# Side-chain substitutions in an antibody Fv against a DUF4439 domain-containing protein

The target is a DUF4439 domain-containing protein from an Actinomycetes bacterium.

Target sequence: MSVIDDLQSALAGEHAAVYGYGVIGGRLSGSKKAQALAGLNEHRSTRDQLSRLIVSRGAEPVPAEPSYVVDVSTGKQSQLVSTAINIEDRLCVRYANLVLNTDQGARTLAIAQLQGCAVRSALWSKTAQAFPGLVEATPQP

Starting Fv, numbered sequentially along each chain: VH: EVTLKESGPALVKPTQTLTLTCTFSGFSLSTEGLAVGWIRQPPGKALEWLANIYWEDGKFYNPSLKNRLTISKDTSKNQVVLTMTNMDPVDTATYYCARVVDQTFDVWGQGTMVTVSS VL: DIQMTQSPSSLSASVGDRVTITCLASEDIDKELAWYQQKPGKAPKLLIYATDGLESGVPSRFSGSGSGTDYTLTISSLQPEDFATYYCQQYEDLPWTFGGGTKVEIK

Structure prediction before any mutation:
């Protein structure tokens, strides 16, 4: 089982998250936008950490795709929040898998990022509860 | 300095297709978070939002007009184009394009009056 | 669609008067509300965003307040250049919708 394959999978996930947060943040306002910009900056930092780990293990980091599908179809603020939750929940799964790796550097990063994405998902869920009419906004693990 | 200017025909016959071009300067629609929108105002009446286009090419239309509207951009030319099919005299209005920042229209073009009549 | 009901539709006032314009949303818009000023033959101008945020270059005599469904634009001391039509706009949900406008005229 290759640590490089697991690191590349996490990096690919972070590329998608950086793109998705850009799309979501561009459609949010006020405190929700500030939350999205904070998340964007955290994902950029994690993307860069993953790239350094991959290089240190002798591989070339997978590049970002030109674009990704981001669910903004209704344009509602509640949908944008739900999409952010889904981004974080998918990353939690990838980092949970990376924690199983025996490489200590990869495990250390994975544990930190698993906690980070779980916290961001929880914070977005509290933001969703603050808006009337968001009862149908559900995270999709 | 941010400016936007609408161009297109002043007179359109019923059933024809209207094409409006918004040419802007002082910003690029490749900049993350920016959008350009279209709004119209019939003479002496309230404002009506028509459509937005975002920097990543996300497009949103007023549902009451969605089957009639098409919005596109040419980032290299700093242009946004709105097409509206099957024009009717009730569509007579001043048409504005405006920059969208934080979901509000912070800078507007001067507007272009479009009259729809036989 | 969120309906915006603006009142009054018109008012007459003197220079120096305090003017209040009300905007009522058909559902909670969570302070995602802007105010625009429009003079005859001109494009609208953004005055206030996010209920109470003053756009750059807008005089401090303009203020906004409100929450939930009820929102207010206040001009604390009306000036000659303030005679115009004022529109509220919600941007909580698409389609974005405007109030019917309030024309402020000289008495």
């Amino acid at each position: 089982m290759s640590v490089i394959d697991d690191l590349q999978s996490a990096l690919a996930g972070e590329h998608a998250a950086v793109y998705g947060y850009g799309v979501i943040g561009g459609r949010l306002s006020g405190s929700k936008k500030a939350q999205a910009l904070a998340g964007l900056n955290e994902h950029r930092s994690t993307r860069d950490q993953l790239s350094r780990l991959i290089v240190s293990r002798g591989a070339e980091p997978v590049p970002a795709e030109p674009s990704y599908v981001v669910d903004v179809s209704t344009g509602k603020q509640s949908q944008l929040v739900s999409t952010a939750i889904n981004i974080e929940d998918r990353l939690c799964v990838r980092y949970a898998n990376l924690v199983l790796n025996t490489d200590q550097g990869a495990r250390t990063l994975a544990i930190a990022q698993l906690q980070g994405c779980a916290v961001r998902s929880a914070l977005w869920s509290k933001t969703a509860q603050a808006f009337p009419g968001l009862v149908e906004a559900t995270p999709q693990p | 300095e941010v400016t936007l200017k609408e161009s297109g025909p002043a007179l359109v016959k019923p059933t024809q297709t209207l094409t409006l071009t918004c040419t802007f300067s002082g910003f690029s629609l490749s900049t993350e978070g920016l959008a350009v929108g279209w709004i119209r105002q019939p003479p002496g009446k309230a404002l009506e939002w028509l459509a937005n286009i975002y920097w990543e090419d996300g497009k949103f239309y007023n549902p009451s007009l969605k089957n009639r509207l098409t919005i596109s951009k040419d980032t290299s030319k700093n242009q946004v184009v709105l097409t509206m099919t099957n024009m009717d005299p009730v569509d007579t209005a001043t048409y504005y394009c405006a920059r969208v920042v934080d979901q509000t229209f912070d800078v507007w073009g001067q507007g272009t009056m479009v009259t729809v009549s036989s | 669609d969120i309906q915006m009901t603006q009142s009054p539709s018109s008012l007459s006032a003197s220079v120096g008067d305090r003017v209040t314009i009300t905007c009522l949303a058909s559902e909670d818009i969570d302070k995602e509300l802007a105010w625009y000023q429009q003079k005859p033959g001109k494009a609208p101008k953004l005055l206030i965003y996010a209920t109470d945020g003053l756009e750059s270059g807008v005089p401090s005599r303009f203020s906004g307040s409100g929450s939930g469904t009820d929102y207010t634009l206040t001009i604390s001391s009306l000036q000659p250049e303030d005679f115009a039509t004022y529109y509220c706009q919600q941007y909580e949900d698409l389609p974005w919708t405007f109030g019917g406008g309030t024309k402020v005229e000289i008495k």

All structures and effects on binding described here are computed predictions, not laboratory measurements.

## Design 1

With heavy-chain F60E and light-chain D93P, engagement with the target is predicted to intensify. Heavy-chain Phe60 rests against target Val72, Thr74 and Gly75, whereas Glu60 forms a salt bridge with target Arg27. Light-chain Pro93 keeps the aspartate's contact with target Lys76. The new charge pair may help, but the pose also shifts, and neither substitution is tested alone. This design becomes the current lead.

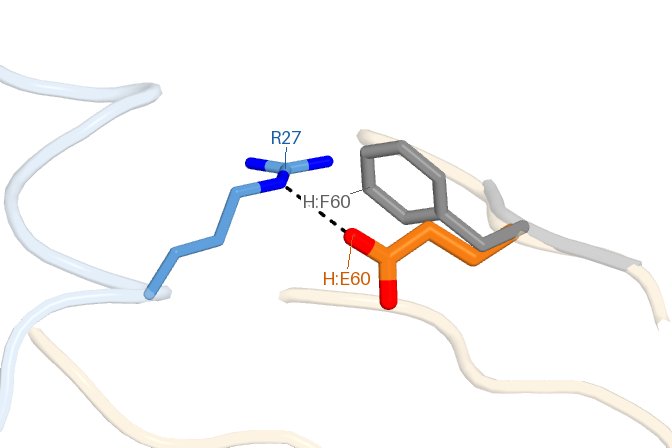
Heavy-chain F60E beside target Arg27, with the earlier binder laid onto the new pose (old side chain gray, new orange, target residues blue). Dashes in these pictures mark polar contacts in a single prediction; the text follows the consensus of the predictions, so the two can differ.

## Design 2

The modelled interaction between the target and the heavy-chain G33M, light-chain P93A variant benefits. Heavy-chain Gly33 offers only a backbone hydrogen bond to target Lys33. Methionine lays a flexible, nonpolar side chain across target Gly25, Gly26, Lys33 and Leu37, while light-chain Ala93 still meets target Lys76. The added packing is a plausible, though unisolated, cause. Both substitutions are carried forward.

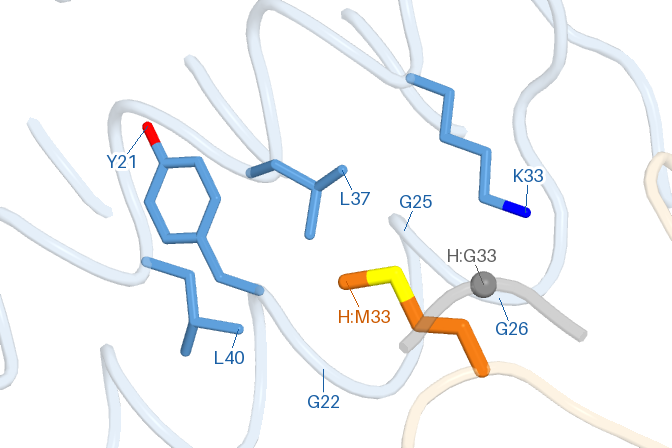
Heavy-chain G33M among target residues including Gly25, Gly26, Lys33 and Leu37.

## Design 3

If heavy-chain Y54L and light-chain D30S are made, predicted binding stays about the same. Heavy-chain Leu54 preserves the tyrosine's contact with target Arg27 and also touches Gly26, suggesting that a large aliphatic group can stand in for the ring. Light-chain Ser30 gives up the aspartate's contact with target Pro132. The current lead is unchanged.

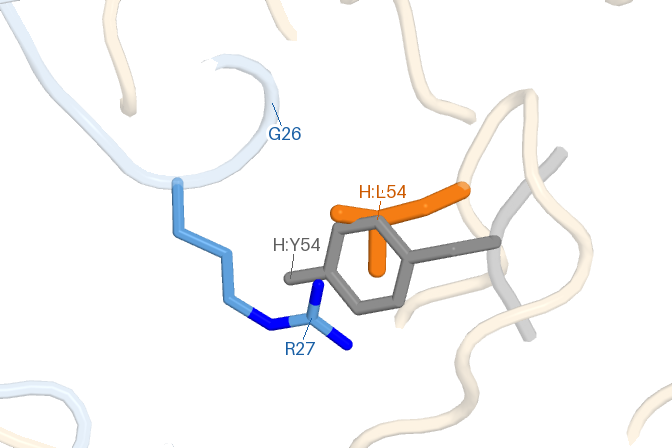
Heavy-chain Y54L beside target Gly26 and Arg27.

## Design 4

Heavy-chain Y54T with E60Y, modelled against the target, gives a large loss in affinity. In the current lead, heavy-chain Tyr54 lies against target Arg27 and Glu60 pairs with its charge. The variant cannot be placed reliably, so its contacts are unknown. Threonine may be too short to cover the arginine as tyrosine and leucine do. The pair is set aside.

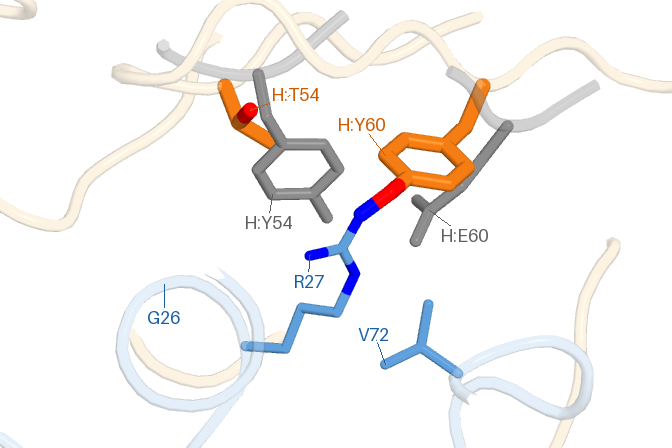
Heavy-chain Y54T and E60Y with target Gly26, Arg27 and Val72.

## Design 5

The heavy-chain G58Y variant's engagement with the target is predicted to fade sharply. Heavy-chain Gly58, in CDR-H2, only grazes target Arg27, and with tyrosine there no dependable pose emerges. This single substitution accounts for the loss, perhaps because the loop needs glycine's backbone freedom or because a ring disturbs the fit. Glycine stays.

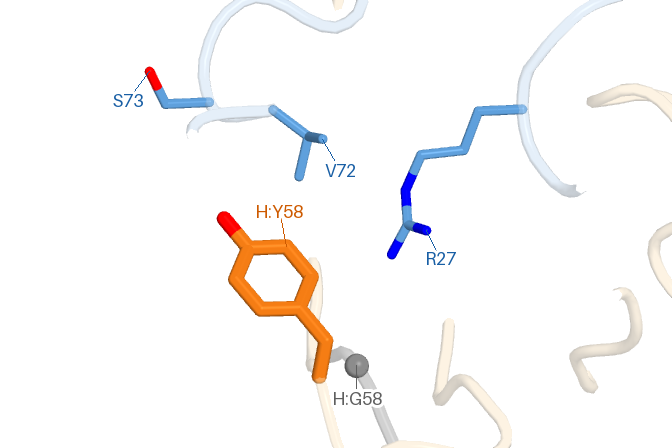
Heavy-chain G58Y near target Arg27, Val72 and Ser73.

## Design 6

With heavy-chain E60Y and Q103N, the computed interaction benefits. Heavy-chain Tyr60 replaces the salt bridge to target Arg27 with packing and a hydrogen bond, and also bonds to the backbone of target Val72. Heavy-chain Asn103 keeps the glutamine's hydrogen bond to the target Arg27 backbone but sheds its packing there. Both enter the current lead. Since Tyr60 is accommodated here, Y54T becomes the likelier cause of the loss in design 4.

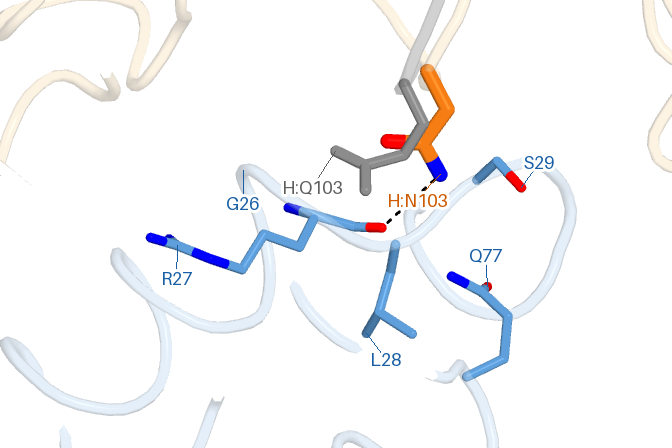
Heavy-chain Q103N with target Gly26, Arg27, Leu28, Ser29 and Gln77.

## Design 7

If light-chain E92Y is made, predicted binding goes up. Light-chain Glu92, in CDR-L3, has no persistent target contact, whereas Tyr92 settles against target Lys76. An aromatic ring can cover the hydrocarbon stem of a lysine, which probably explains the gain. The effect belongs to this substitution alone, and it is retained.

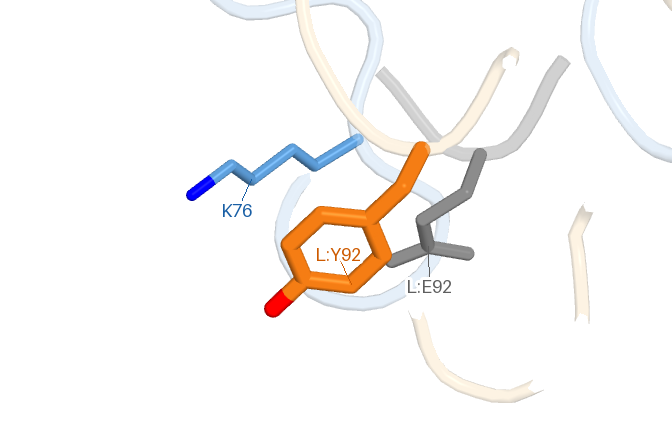
Light-chain E92Y beside target Lys76.

## Design 8

Heavy-chain W55E with light-chain L94S gives a large loss in computed affinity. Heavy-chain Trp55 covers target Gly22 and Val23 and hydrogen-bonds to the Gly22 backbone, while light-chain Leu94 merely brushes the target's Ser73–Gly75 loop. The variant has no trustworthy pose. Glutamate seems a poor replacement for a broad ring on a nonpolar helical patch, although the serine may contribute. Neither is kept.

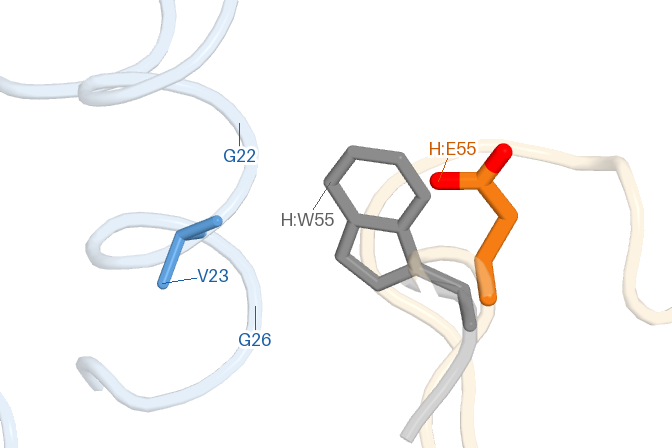
Heavy-chain W55E with target Gly22, Val23 and Gly26.

## Design 9

With heavy-chain M33Y and light-chain A93W, engagement is expected to fade markedly. In the current lead, heavy-chain Met33 fits against target Gly22 and Leu40, and light-chain Ala93 just reaches target Lys76. Both replacements are bulky, rigid rings that may crowd these sites, but there is no reliable model of the complex to confirm this. The current lead stands.

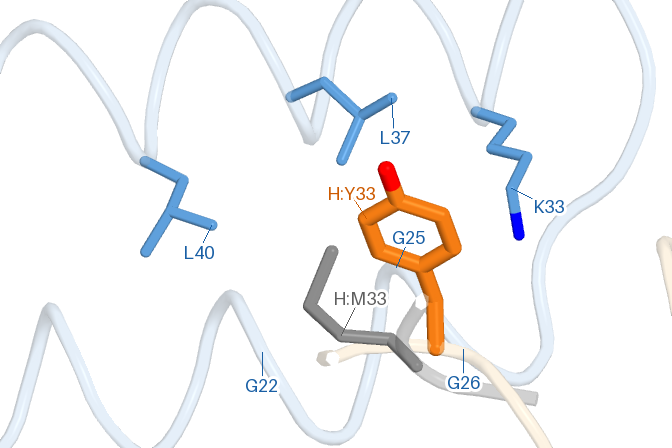
Heavy-chain M33Y among target residues including Gly22, Lys33, Leu37 and Leu40.

## Design 10

The predicted interaction between the target and the heavy-chain Y54A, light-chain D30G variant suffers severely. The substitutions remove the heavy-chain ring that covers target Gly26 and Arg27 and the light-chain aspartate that meets target Pro132, and no credible pose remains. Because design 3 tolerates losing that aspartate, reduced bulk at heavy-chain position 54 is the likelier cause, though glycine could also loosen CDR-L1. Both are discarded.

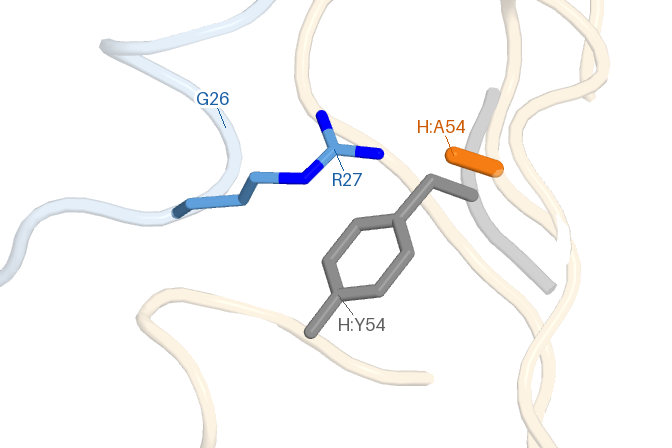
Heavy-chain Y54A beside target Gly26 and Arg27.

## Design 11

If heavy-chain Y54D and D102Q are made, predicted binding goes down steeply. Heavy-chain Tyr54 again loses its ring, and glutamine removes the charge of heavy-chain Asp102, which touches target Ser29 and pairs with target Lys33. The new contacts cannot be assigned with confidence. An acid near target Arg27 may be no substitute for packing, but the two effects are inseparable. The current lead is kept.

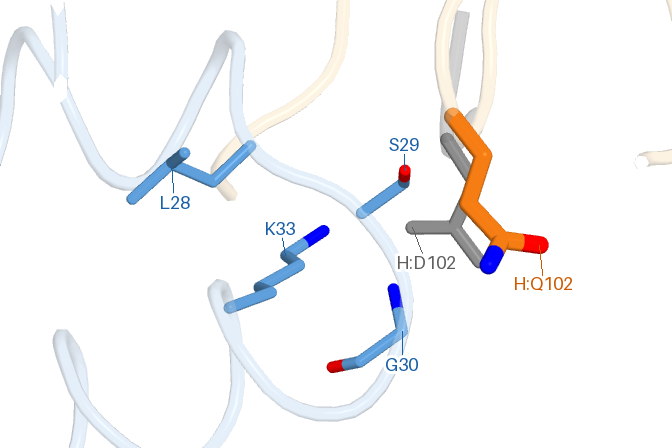
Heavy-chain D102Q, laid onto the earlier design's pose, with target Leu28, Ser29, Gly30 and Lys33.

## Design 12

Heavy-chain Y60F with F105L, modelled against the target, gives a loss in affinity. Heavy-chain Phe60 lies against target Val72 but lacks the hydroxyl, and the tyrosine's hydrogen bonds to target Arg27 and the Val72 backbone disappear. Neither residue at heavy-chain position 105 makes lasting target contact. The missing hydroxyl is thus the simplest explanation, although an indirect effect through CDR-H3 is possible. Neither is adopted.

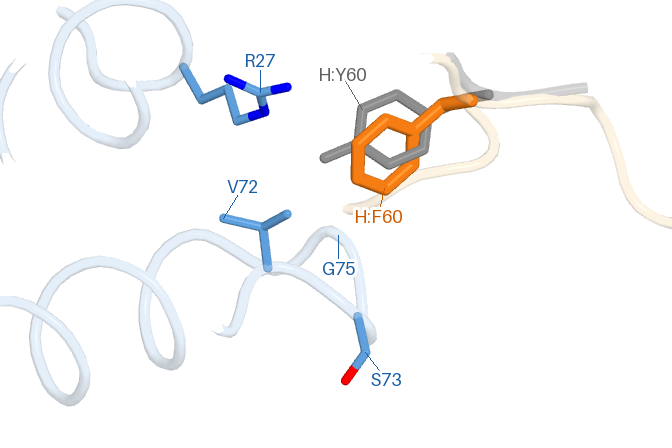
Heavy-chain Y60F with target Arg27, Val72, Ser73 and Gly75.

## Design 13

With heavy-chain E56D and light-chain Y92D, modelled engagement fades greatly. The shorter heavy-chain Asp56 keeps the salt bridge to target Arg27 but loses the glutamate's packing against target Tyr19 and Val23. Light-chain Asp92 still touches target Lys76, adding a salt bridge to it and a backbone hydrogen bond with target Gln77. These gains apparently fail to offset lost contacts, which extend to heavy-chain Met33, Tyr54 and Trp55. The pair is dropped.

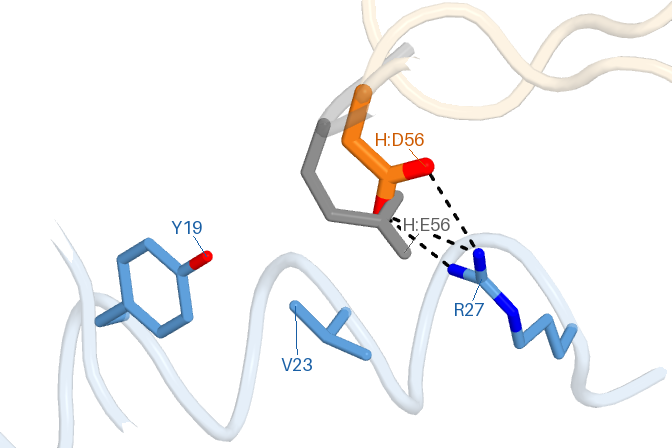
Heavy-chain E56D with target Tyr19, Val23 and Arg27.

## Design 14

With heavy-chain G58Y and light-chain L94S, the computed interaction suffers heavily. Both positions previously make only glancing contact. Now heavy-chain Tyr58 meets target Val72, and light-chain Ser94 forms a backbone hydrogen bond with target Thr74. However, the pose shifts and heavy-chain Tyr54 leaves target Gly26. The new contacts do not explain the loss, which agrees with that of G58Y alone. The current lead is unchanged.

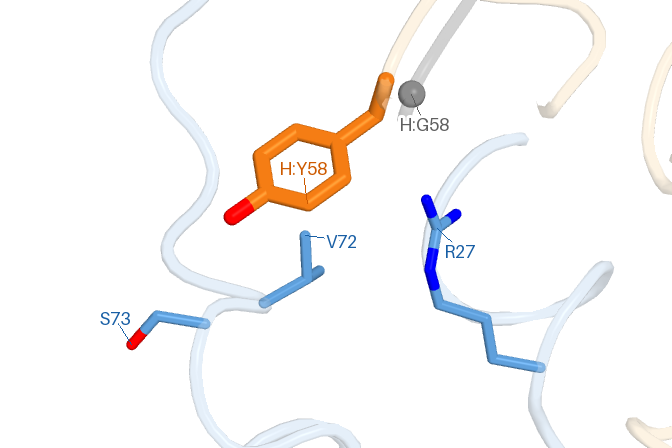
Heavy-chain G58Y with target Arg27, Val72 and Ser73.

## Design 15

If heavy-chain E56D and Y60L are made, expected binding goes far down. Heavy-chain Asp56 again pairs with target Arg27 without reaching Tyr19 or Val23. Heavy-chain Leu60 forfeits both tyrosine hydrogen bonds and only skims target Val72. Together with designs 12 and 13, this suggests that both the glutamate's length and the tyrosine's polar tip matter. Neither substitution is carried forward.

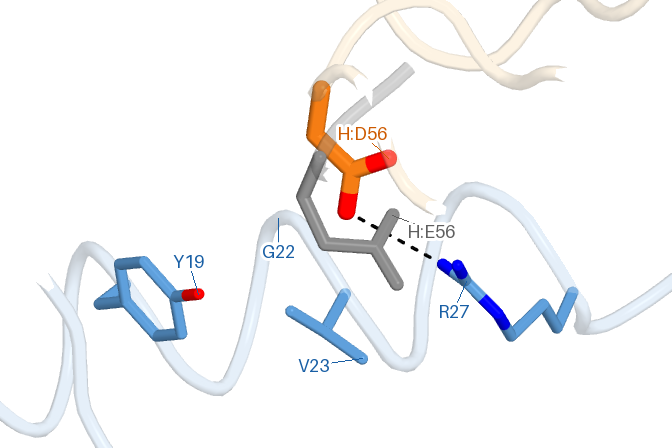
Heavy-chain E56D with target Tyr19, Gly22, Val23 and Arg27.

## Design 16

Heavy-chain V101D with light-chain A93D gives a gain in predicted affinity. Heavy-chain Val101 has no stable target contact, whereas Asp101 takes over the salt bridge to target Lys33 from heavy-chain Asp102, which now bonds to the backbone of target Gly30. Light-chain Asp93 turns a marginal contact with target Lys76 into packing and a salt bridge, as light-chain Tyr92 leaves that lysine. Charge complementarity at either site could explain the gain, and both are kept.

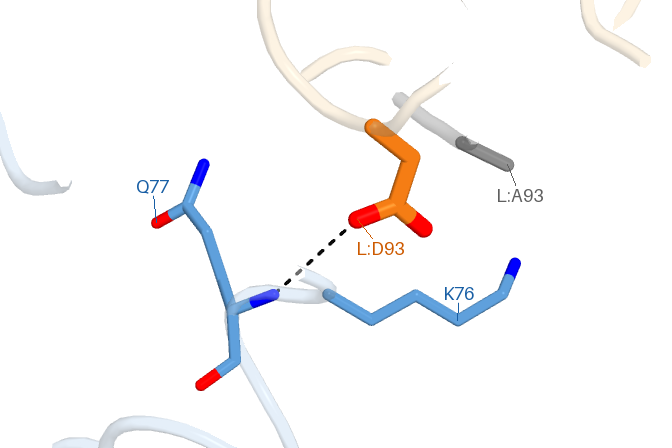
Light-chain A93D beside target Lys76 and Gln77.

## What the target wants from a binder

Design 16 is the best of the series and is predicted to bind far better than the start. It carries heavy-chain G33M, F60Y, V101D and Q103N and light-chain E92Y, with light-chain position 93 back at its starting aspartate.

Final sequence: VH: EVTLKESGPALVKPTQTLTLTCTFSGFSLSTEMLAVGWIRQPPGKALEWLANIYWEDGKYYNPSLKNRLTISKDTSKNQVVLTMTNMDPVDTATYYCARVDDNTFDVWGQGTMVTVSS VL: DIQMTQSPSSLSASVGDRVTITCLASEDIDKELAWYQQKPGKAPKLLIYATDGLESGVPSRFSGSGSGTDYTLTISSLQPEDFATYYCQQYYDLPWTFGGGTKVEIK

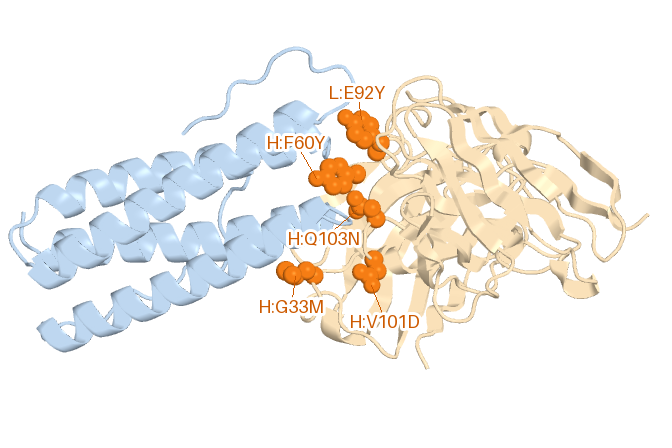
The final complex, with the target pale blue, the binder pale orange and side chains that differ from the start as orange spheres.

The predictions favor close heavy-chain packing along the target helix from Tyr19 to Arg27. On the heavy chain, this means a flexible Met33, a large residue such as tyrosine or leucine at position 54, and the broad ring of Trp55. Heavy-chain Glu56 supplies both reach and a charge for target Arg27, while heavy-chain Tyr60 links that arginine to the target's Val72 backbone and heavy-chain Asn103 bonds to the arginine's backbone.

Around this core, the predictions favor acids facing the target's lysines: heavy-chain Asp101 for Lys33, light-chain Asp30 and Glu32 for Lys32, and light-chain Asp93 for Lys76. Acids are not preferred everywhere, since tyrosine outperforms glutamate at light-chain position 92, where it finally lies against target Pro132.

The predictions disfavor tyrosine in place of heavy-chain Gly58. Less certainly, because the evidence comes from paired substitutions, they also disfavor heavy-chain Tyr33, small or acidic residues at position 54, Glu55, Asp56, Gln102 and purely nonpolar residues at position 60, along with light-chain Asp92, Trp93 and Ser94.